The target was ribonuclease P protein component 2 from Candidatus Altarchaeota, a subunit of the enzyme that trims precursor tRNAs. Its site spanned helices and neighbouring strands, and was engaged by an antibody Fv with heavy (HC) and light (LC) chains.

Target sequence: MPKPLLPTLREKNRYIAFEVISDSQFERNELVRGVWAGVLGFLGEQGAGRTSLWAMDWDGSKSTGILRVNRKSVEEVRAAMALIRSVNNKNTVFRVLGVSGTLKSLREKFLNI

Starting Fv: VH: QVQLQESGPGLVKPSETLSLTCTVSGFINSNYDWHWVRQAPGKGLEWLGVIFLGVLRRYNTPFTSRLTISVDTSKNQFSLKLSSVTAADTAVYYCARGYVDPFDHWGQGTLVTVSS VL: EIVLTQSPDFQSVTPKEKVTITCRASQSVSKYLHWYQQKPDQSPKLLIKHASTLHSGIPSRFSGSGSGTDFTLTINSLEAEDAATYYCQQDQIFPGTFGQGTKLEIK

Modelled complex:
Amino acid sequence: MPKPLLPTLREKNRYIAFEVISDSQFERNELVRGVWAGVLGFLGEQGAGRTSLWAMDWDGSKSTGILRVNRKSVEEVRAAMALIRSVNNKNTVFRVLGVSGTLKSLREKFLNI
Amino acid sequence: QVQLQESGPGLVKPSETLSLTCTVSGFINSNYDWHWVRQAPGKGLEWLGVIFLGVLRRYNTPFTSRLTISVDTSKNQFSLKLSSVTAADTAVYYCARGYVDPFDHWGQGTLVTVSS
Amino acid sequence: EIVLTQSPDFQSVTPKEKVTITCRASQSVSKYLHWYQQKPDQSPKLLIKHASTLHSGIPSRFSGSGSGTDFTLTINSLEAEDAATYYCQQDQIFPGTFGQGTKLEIK
Repeated sequence: MPKPLLPTLREKNRYIAFEVISDSQFERNELVRGVWAGVLGFLGEQGAGRTSLWAMDWDGSKSTGILRVNRKSVEEVRAAMALIRSVNNKNTVFRVLGVSGTLKSLREKFLNI
Repeated sequence: QVQLQESGPGLVKPSETLSLTCTVSGFINSNYDWHWVRQAPGKGLEWLGVIFLGVLRRYNTPFTSRLTISVDTSKNQFSLKLSSVTAADTAVYYCARGYVDPFDHWGQGTLVTVSS
Repeated sequence: EIVLTQSPDFQSVTPKEKVTITCRASQSVSKYLHWYQQKPDQSPKLLIKHASTLHSGIPSRFSGSGSGTDFTLTINSLEAEDAATYYCQQDQIFPGTFGQGTKLEIK
């Protein structure tokens, strides 16, 4: 007899490693707002709300960071990030380096740490 | 220099809706995050939620079913509605601004008492 | 949810002495730990952001240190006006949370 699924299987997070390509320097919160704005423009208000997007880390010296999203929103957030051309009216491109289910795997595979 | 000021009734009956407005002396723009924080008498600070990018809202988990944050940019105001209040919702309510800095500007706070 | 535990809860201190307040996070919050001062009947005031950066207009006797899970707020030469409750706050992991507070009184 199959057992019912545990409640914890209903909400899973994924982690997105990304790089920022820009002539400008940014703080974590500026970049997070830029991603939220891109996701809002791509998915609308309800779609953006479903992502559970959250910033986990930012390394200004390498211009790399980590976002957390729910599992079902990964591809939509990647698409939205790929369409971003500016943050705070400064030319900015986001490049997704990889996606993982754990921070440890993400860091080892895509951020060399 | 931006200034924030809370306003609304100081007394609310149990089971009713607590409603507050924060007036911003400059203008509310989507470059900042607009927060509500509360503090029960003699207790610590509790983050309630935020409105950002003009329309996006995030609420602290205990409040997701009772809390609504909204903005009226034409009046330079954002507001809080907390439904079905009990005595546990008695607190000083603060509005605050964030962005790159944590909460770098706070209103003066307004005490709301939930009592019969 | 990340629990921030401050120590001590209360301290009675002599002016001009050095005061140390600690904040321990239940999980790493990297550098995203901030400190606020709240005087009686006033709103909180940002002191230290991102673990160690002094906010504009805050006296240099205040400093912060730490990363990960263990953080410290230091007041090097306490003044009478520093009597207040001090809170740490993290915004690395949703939802953002505050420590329980540390009340300083001046002898």

Numbering ran sequentially along each chain; below, binder residues carry HC or LC, and unprefixed residues are the target's. The site included helical R28, N29, R33, W36, L40 and E45, and strand residues W54, M56, D57 and R68. Every structure and every effect on binding came from computation, not experiment. Each design was made from and compared with the best so far, called the template.

## Design 1

HC N31->D + LC Q92->L left predicted affinity about level, and the template stayed. HC D31 kept the backbone hydrogen bond to R33, which needs no particular side chain. LC L92 traded glutamine's hydrogen bonds to R28 and M56 for packing on both and backbone bonds to R28 and W54, perhaps offsetting the lost salt bridge between LC D91 and R28.

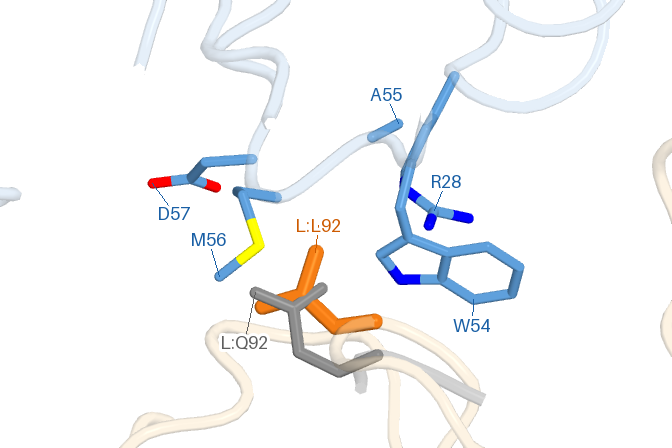
LC Q92->L near R28, W54 and M56, with the old side chain gray, the new orange and target residues blue. Here and below, any dashes link polar atoms that lie close in one sampled model; the description keeps to bonds found in a majority of the models.

## Design 2

With HC R58->W, the predicted effect was neutral. Tryptophan kept arginine's packing on W54 and added W36, but neighbouring HC R57 lost its salt bridge to E45. These changes may have cancelled, and the replacement was dropped.

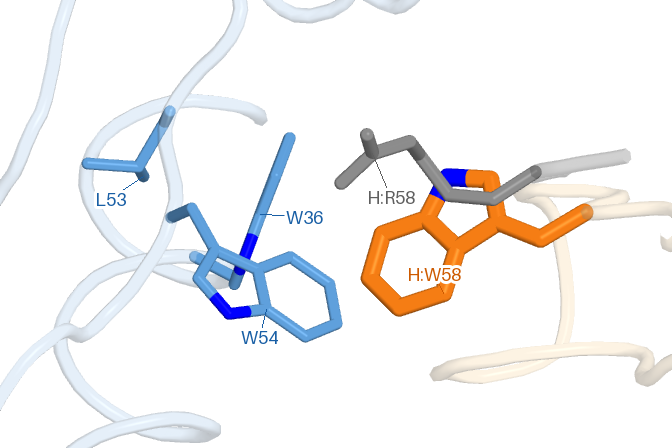
HC R58->W beside target W36, L53 and W54.

## Design 3

HC F52->Y brought a large predicted loss. Phenylalanine had rested against W36, whereas the variant could not be placed reliably. The added hydroxyl may have lacked room or a polar partner in this aromatic patch.

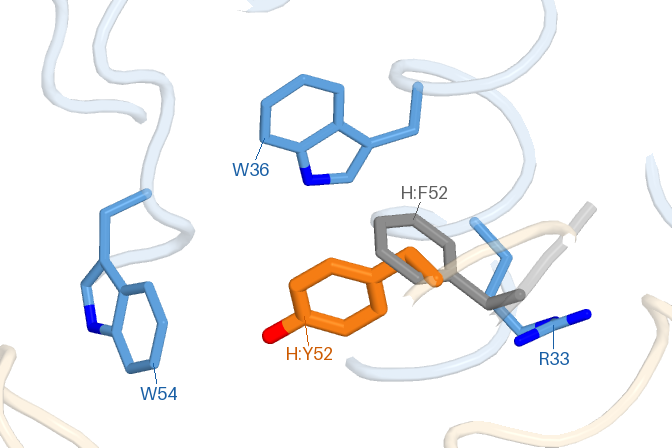
HC F52->Y with target R33, W36 and W54.

## Design 4

After HC S30->W + LC Y32->Q + LC Q92->Y, predicted affinity fell. HC W30 lost serine's backbone bond to R33, while LC Q32 still lay against R28. LC Y92 exchanged glutamine's hydrogen bonds for others to W54, D57 and R107. Elsewhere, HC L56 left L40 and LC D91 lost its R28 salt bridge. The losses apparently outweighed the gains, though no single replacement could be blamed.

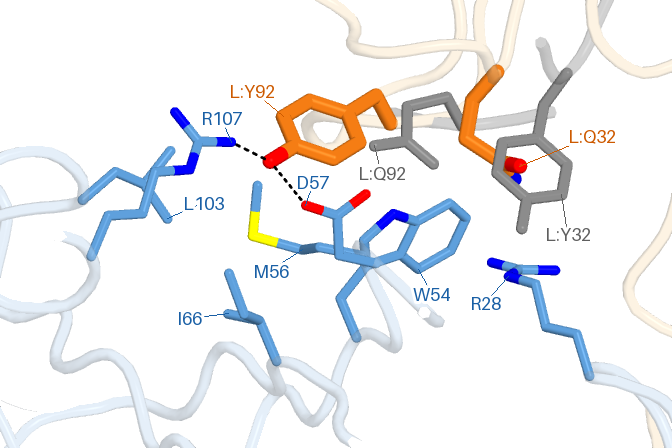
LC Q92->Y + LC Y32->Q near target R28, W54, D57 and R107.

## Design 5

HC L56->I made no appreciable difference to predicted binding and was not retained. Isoleucine held leucine's contact with W36 but not with L40, suggesting that the latter was dispensable at this position.

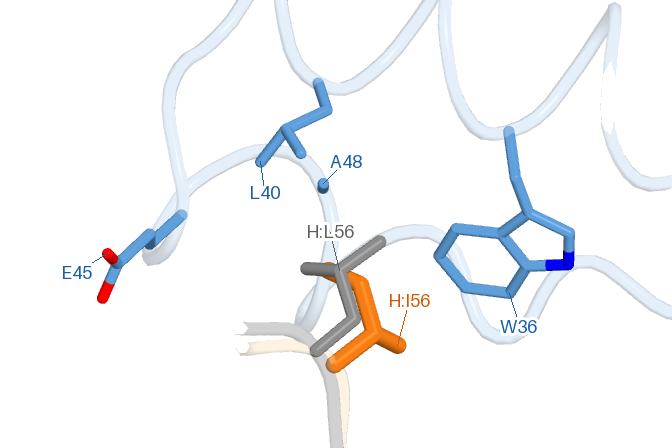
HC L56->I beside target W36 and L40.

## Design 6

For HC Y99->N, the predicted effect was strongly negative. Tyrosine had packed against E30 and R33, hydrogen-bonded to N88 and made a backbone bond to N29. With asparagine, no dependable binding arrangement emerged, plausibly because a small amide could not replace the ring's broad surface.

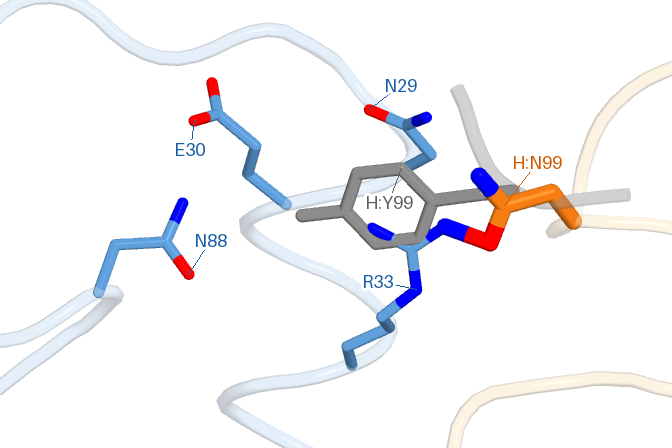
HC Y99->N among target N29, E30, R33 and N88.

## Design 7

HC V55->I + HC Y99->W + LC F94->Y was less likely to bind, by the model. HC I55 still met L40 and E45, and LC Y94 still met W54. HC W99 retained N29 and R33, but left E30 and packed against N88 without tyrosine's hydrogen bond. LC Y32 gained a bond to E27, while LC D91 lost its R28 salt bridge. A poorer fit of the larger ring was one possible cause.

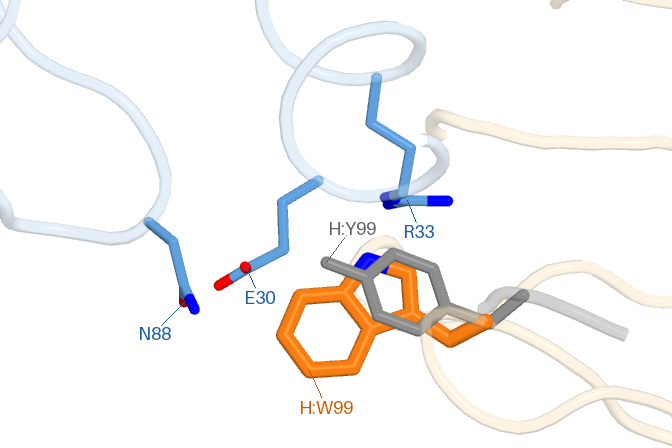
HC Y99->W with target E30, R33 and N88.

## Design 8

HC P102->Y + LC S30->G + LC Q92->E produced a predicted gain and became the template. Where glutamine had hydrogen-bonded to R28, LC E92 formed a salt bridge; it also packed on M56 and made a backbone bond to W54, although it approached the like-charged D57. HC Y102 grazed N29, where proline had made no steady contact, and LC position 30 remained uninvolved. HC Y99 and HC V100 now packed on N29, the latter leaving E27 and E30. Charge pairing or this repacking may have helped.

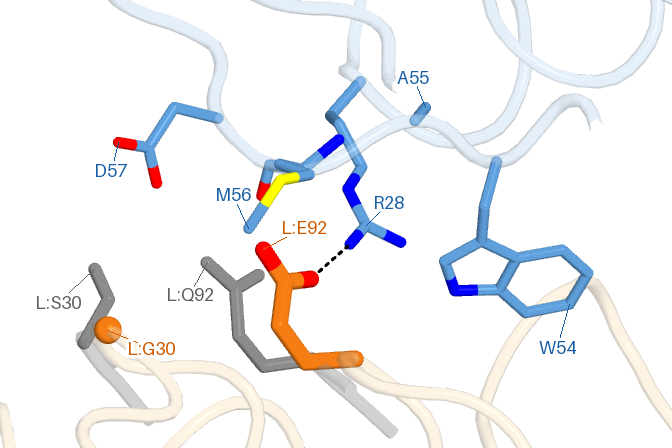
LC Q92->E + LC S30->G with target R28, W54, M56 and D57.

## Design 9

With HC D101->N + LC F94->I, predicted affinity fell steeply. In the template, HC D101 formed a salt bridge with R28 and a hydrogen bond to N29, while LC F94 only brushed R68. The variant's placement was uncertain. Removing the charge was a plausible cause, but could not be separated from removing the ring.

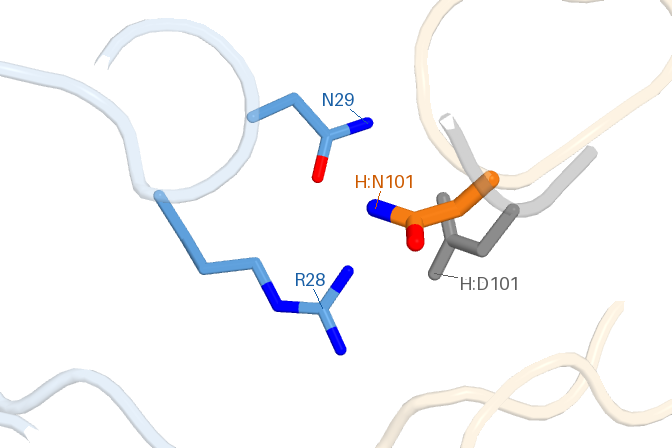
HC D101->N, laid onto the template's pose, beside target R28 and N29.

## Design 10

HC Y59->W + LC I93->K was far less likely to bind, by the model, and yielded no well-defined complex. HC Y59 had made no lasting target contact, and LC I93 had only skimmed W54 and R68. Lysine might have repelled R68, or tryptophan disturbed its loop, but these sparse contacts did not settle the cause.

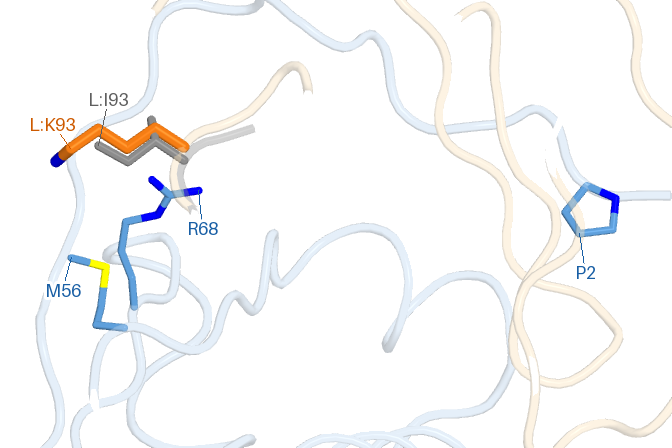
LC I93->K near target P2, M56 and R68.

## Design 11

The predicted effect of HC D33->N + LC P95->L was negative. Neutral HC N33 reduced the R33 salt bridge to a hydrogen bond. The Fv shifted, LC L95 reached W54 as proline had not, and HC Y99 lost N29. The new packing apparently failed to compensate for the poorer hold on the helix.

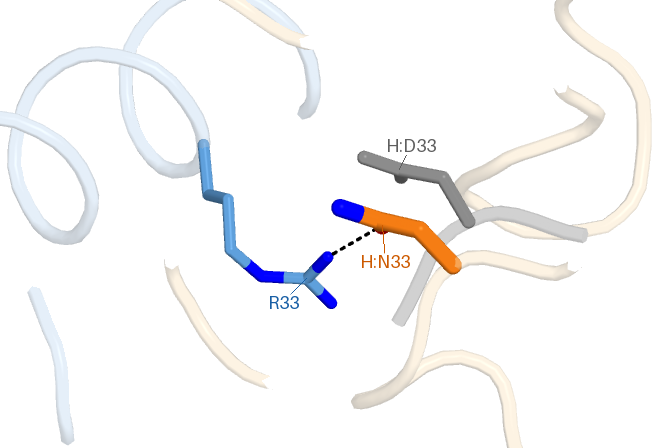
HC D33->N facing target R33.

## Design 12

HC R58->Y + LC P95->L raised predicted affinity, and both were carried forward. Arginine had packed on W54; in a shifted pose, tyrosine lightly touched W36, A48 and G49, while LC L95, like proline, made no steady contact. LC E92 switched its salt bridge from R28 to R68 and packed on W54 and R68, and HC R57 lost its E45 bridge. The benefit may have come from reseating the Fv.

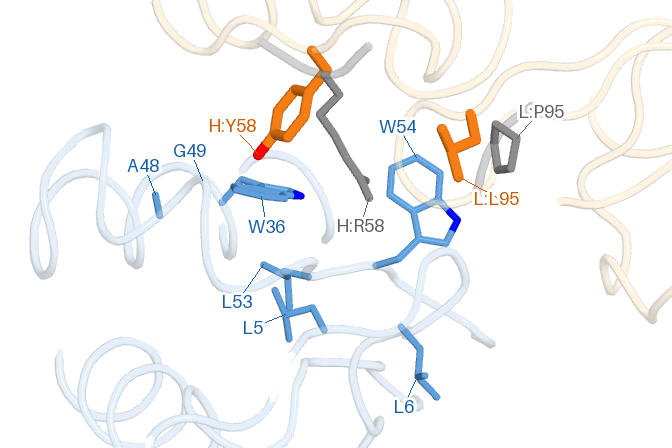
HC R58->Y + LC P95->L with target W36, A48, G49 and W54.

## Design 13

The reversion HC Y58->R gave a predicted loss. This isolated tyrosine as preferable to arginine when LC L95 was present. Both lay only loosely against W36 and G49, with tyrosine also grazing A48, so the contacts explained little.

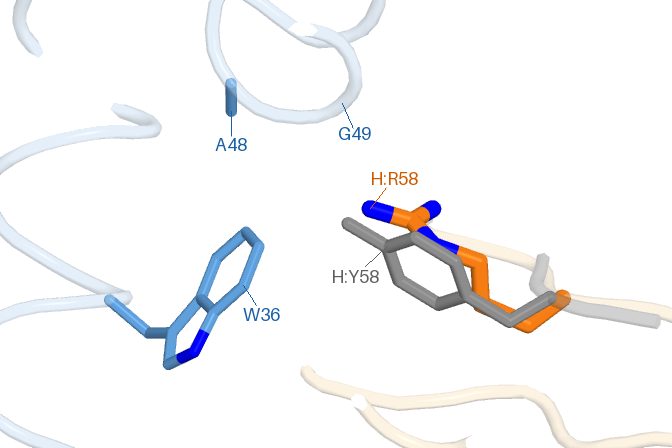
HC Y58->R beside target W36, A48 and G49.

## Design 14

HC S30->A + LC Y32->F + LC I93->E lowered predicted affinity. HC A30 preserved the backbone bond to R33. LC F32 still lay against R28 but, lacking the hydroxyl, lost a hydrogen bond to the W58 backbone. LC E93 exchanged W54 packing for an R68 salt bridge, which seemingly did not repay these losses.

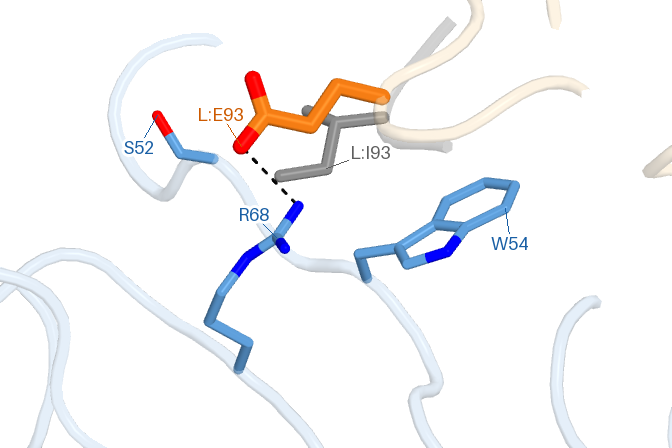
LC I93->E near target S52, W54 and R68.

## Design 15

LC D91->G had a positive predicted effect and was adopted. Aspartate no longer paired with R28 in the template, and both residues made only marginal contact with W54. HC V100 and HC D101, however, now packed on W54, although LC E92 lost its packing on R68. Removing the side chain probably made room for the heavy-chain loop.

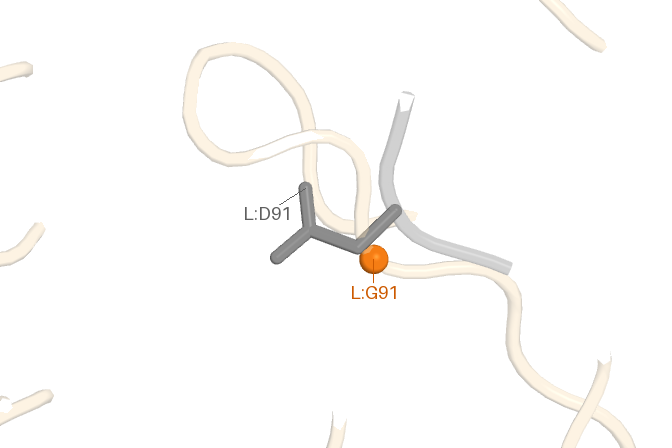
LC D91->G, with no target residue close enough to be drawn.

## The resulting interface

Design 15 was the best overall, a large predicted gain over the start. It carried HC R58->Y + HC P102->Y + LC S30->G + LC D91->G + LC Q92->E + LC P95->L, and its interface was modelled with confidence.

Final Fv: VH: QVQLQESGPGLVKPSETLSLTCTVSGFINSNYDWHWVRQAPGKGLEWLGVIFLGVLRYYNTPFTSRLTISVDTSKNQFSLKLSSVTAADTAVYYCARGYVDYFDHWGQGTLVTVSS VL: EIVLTQSPDFQSVTPKEKVTITCRASQSVGKYLHWYQQKPDQSPKLLIKHASTLHSGIPSRFSGSGSGTDFTLTINSLEAEDAATYYCQQGEIFLGTFGQGTKLEIK

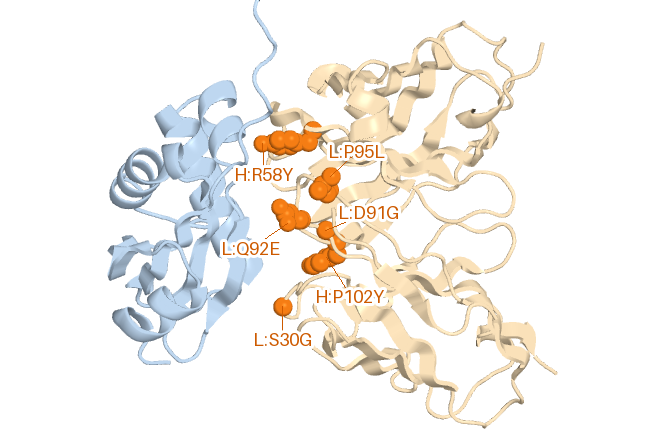
The final complex, with the target pale blue, the binder pale orange and side chains differing from the start as orange spheres.

The predictions favored nonpolar cover for the target's two central tryptophans: HC F52, HC L53, HC L56 and LC F94 on W36, and HC V100 and LC I93 on W54, with HC V55 on nearby L40. They also favored acids facing the surrounding arginines, pairing HC D33 with R33, HC D101 with R28 and LC E92 with R68. Tyrosine suited HC 99, against N29 and R33, and in the later templates tyrosine at HC 58 and glycine at LC 91 were preferred despite little direct contact.

The predictions argued most clearly against a hydroxyl on HC F52 and a small amide at HC 99. Less certainly, because those replacements came in combinations, they disfavored neutralizing HC D33 or HC D101 and placing either charge at LC 93.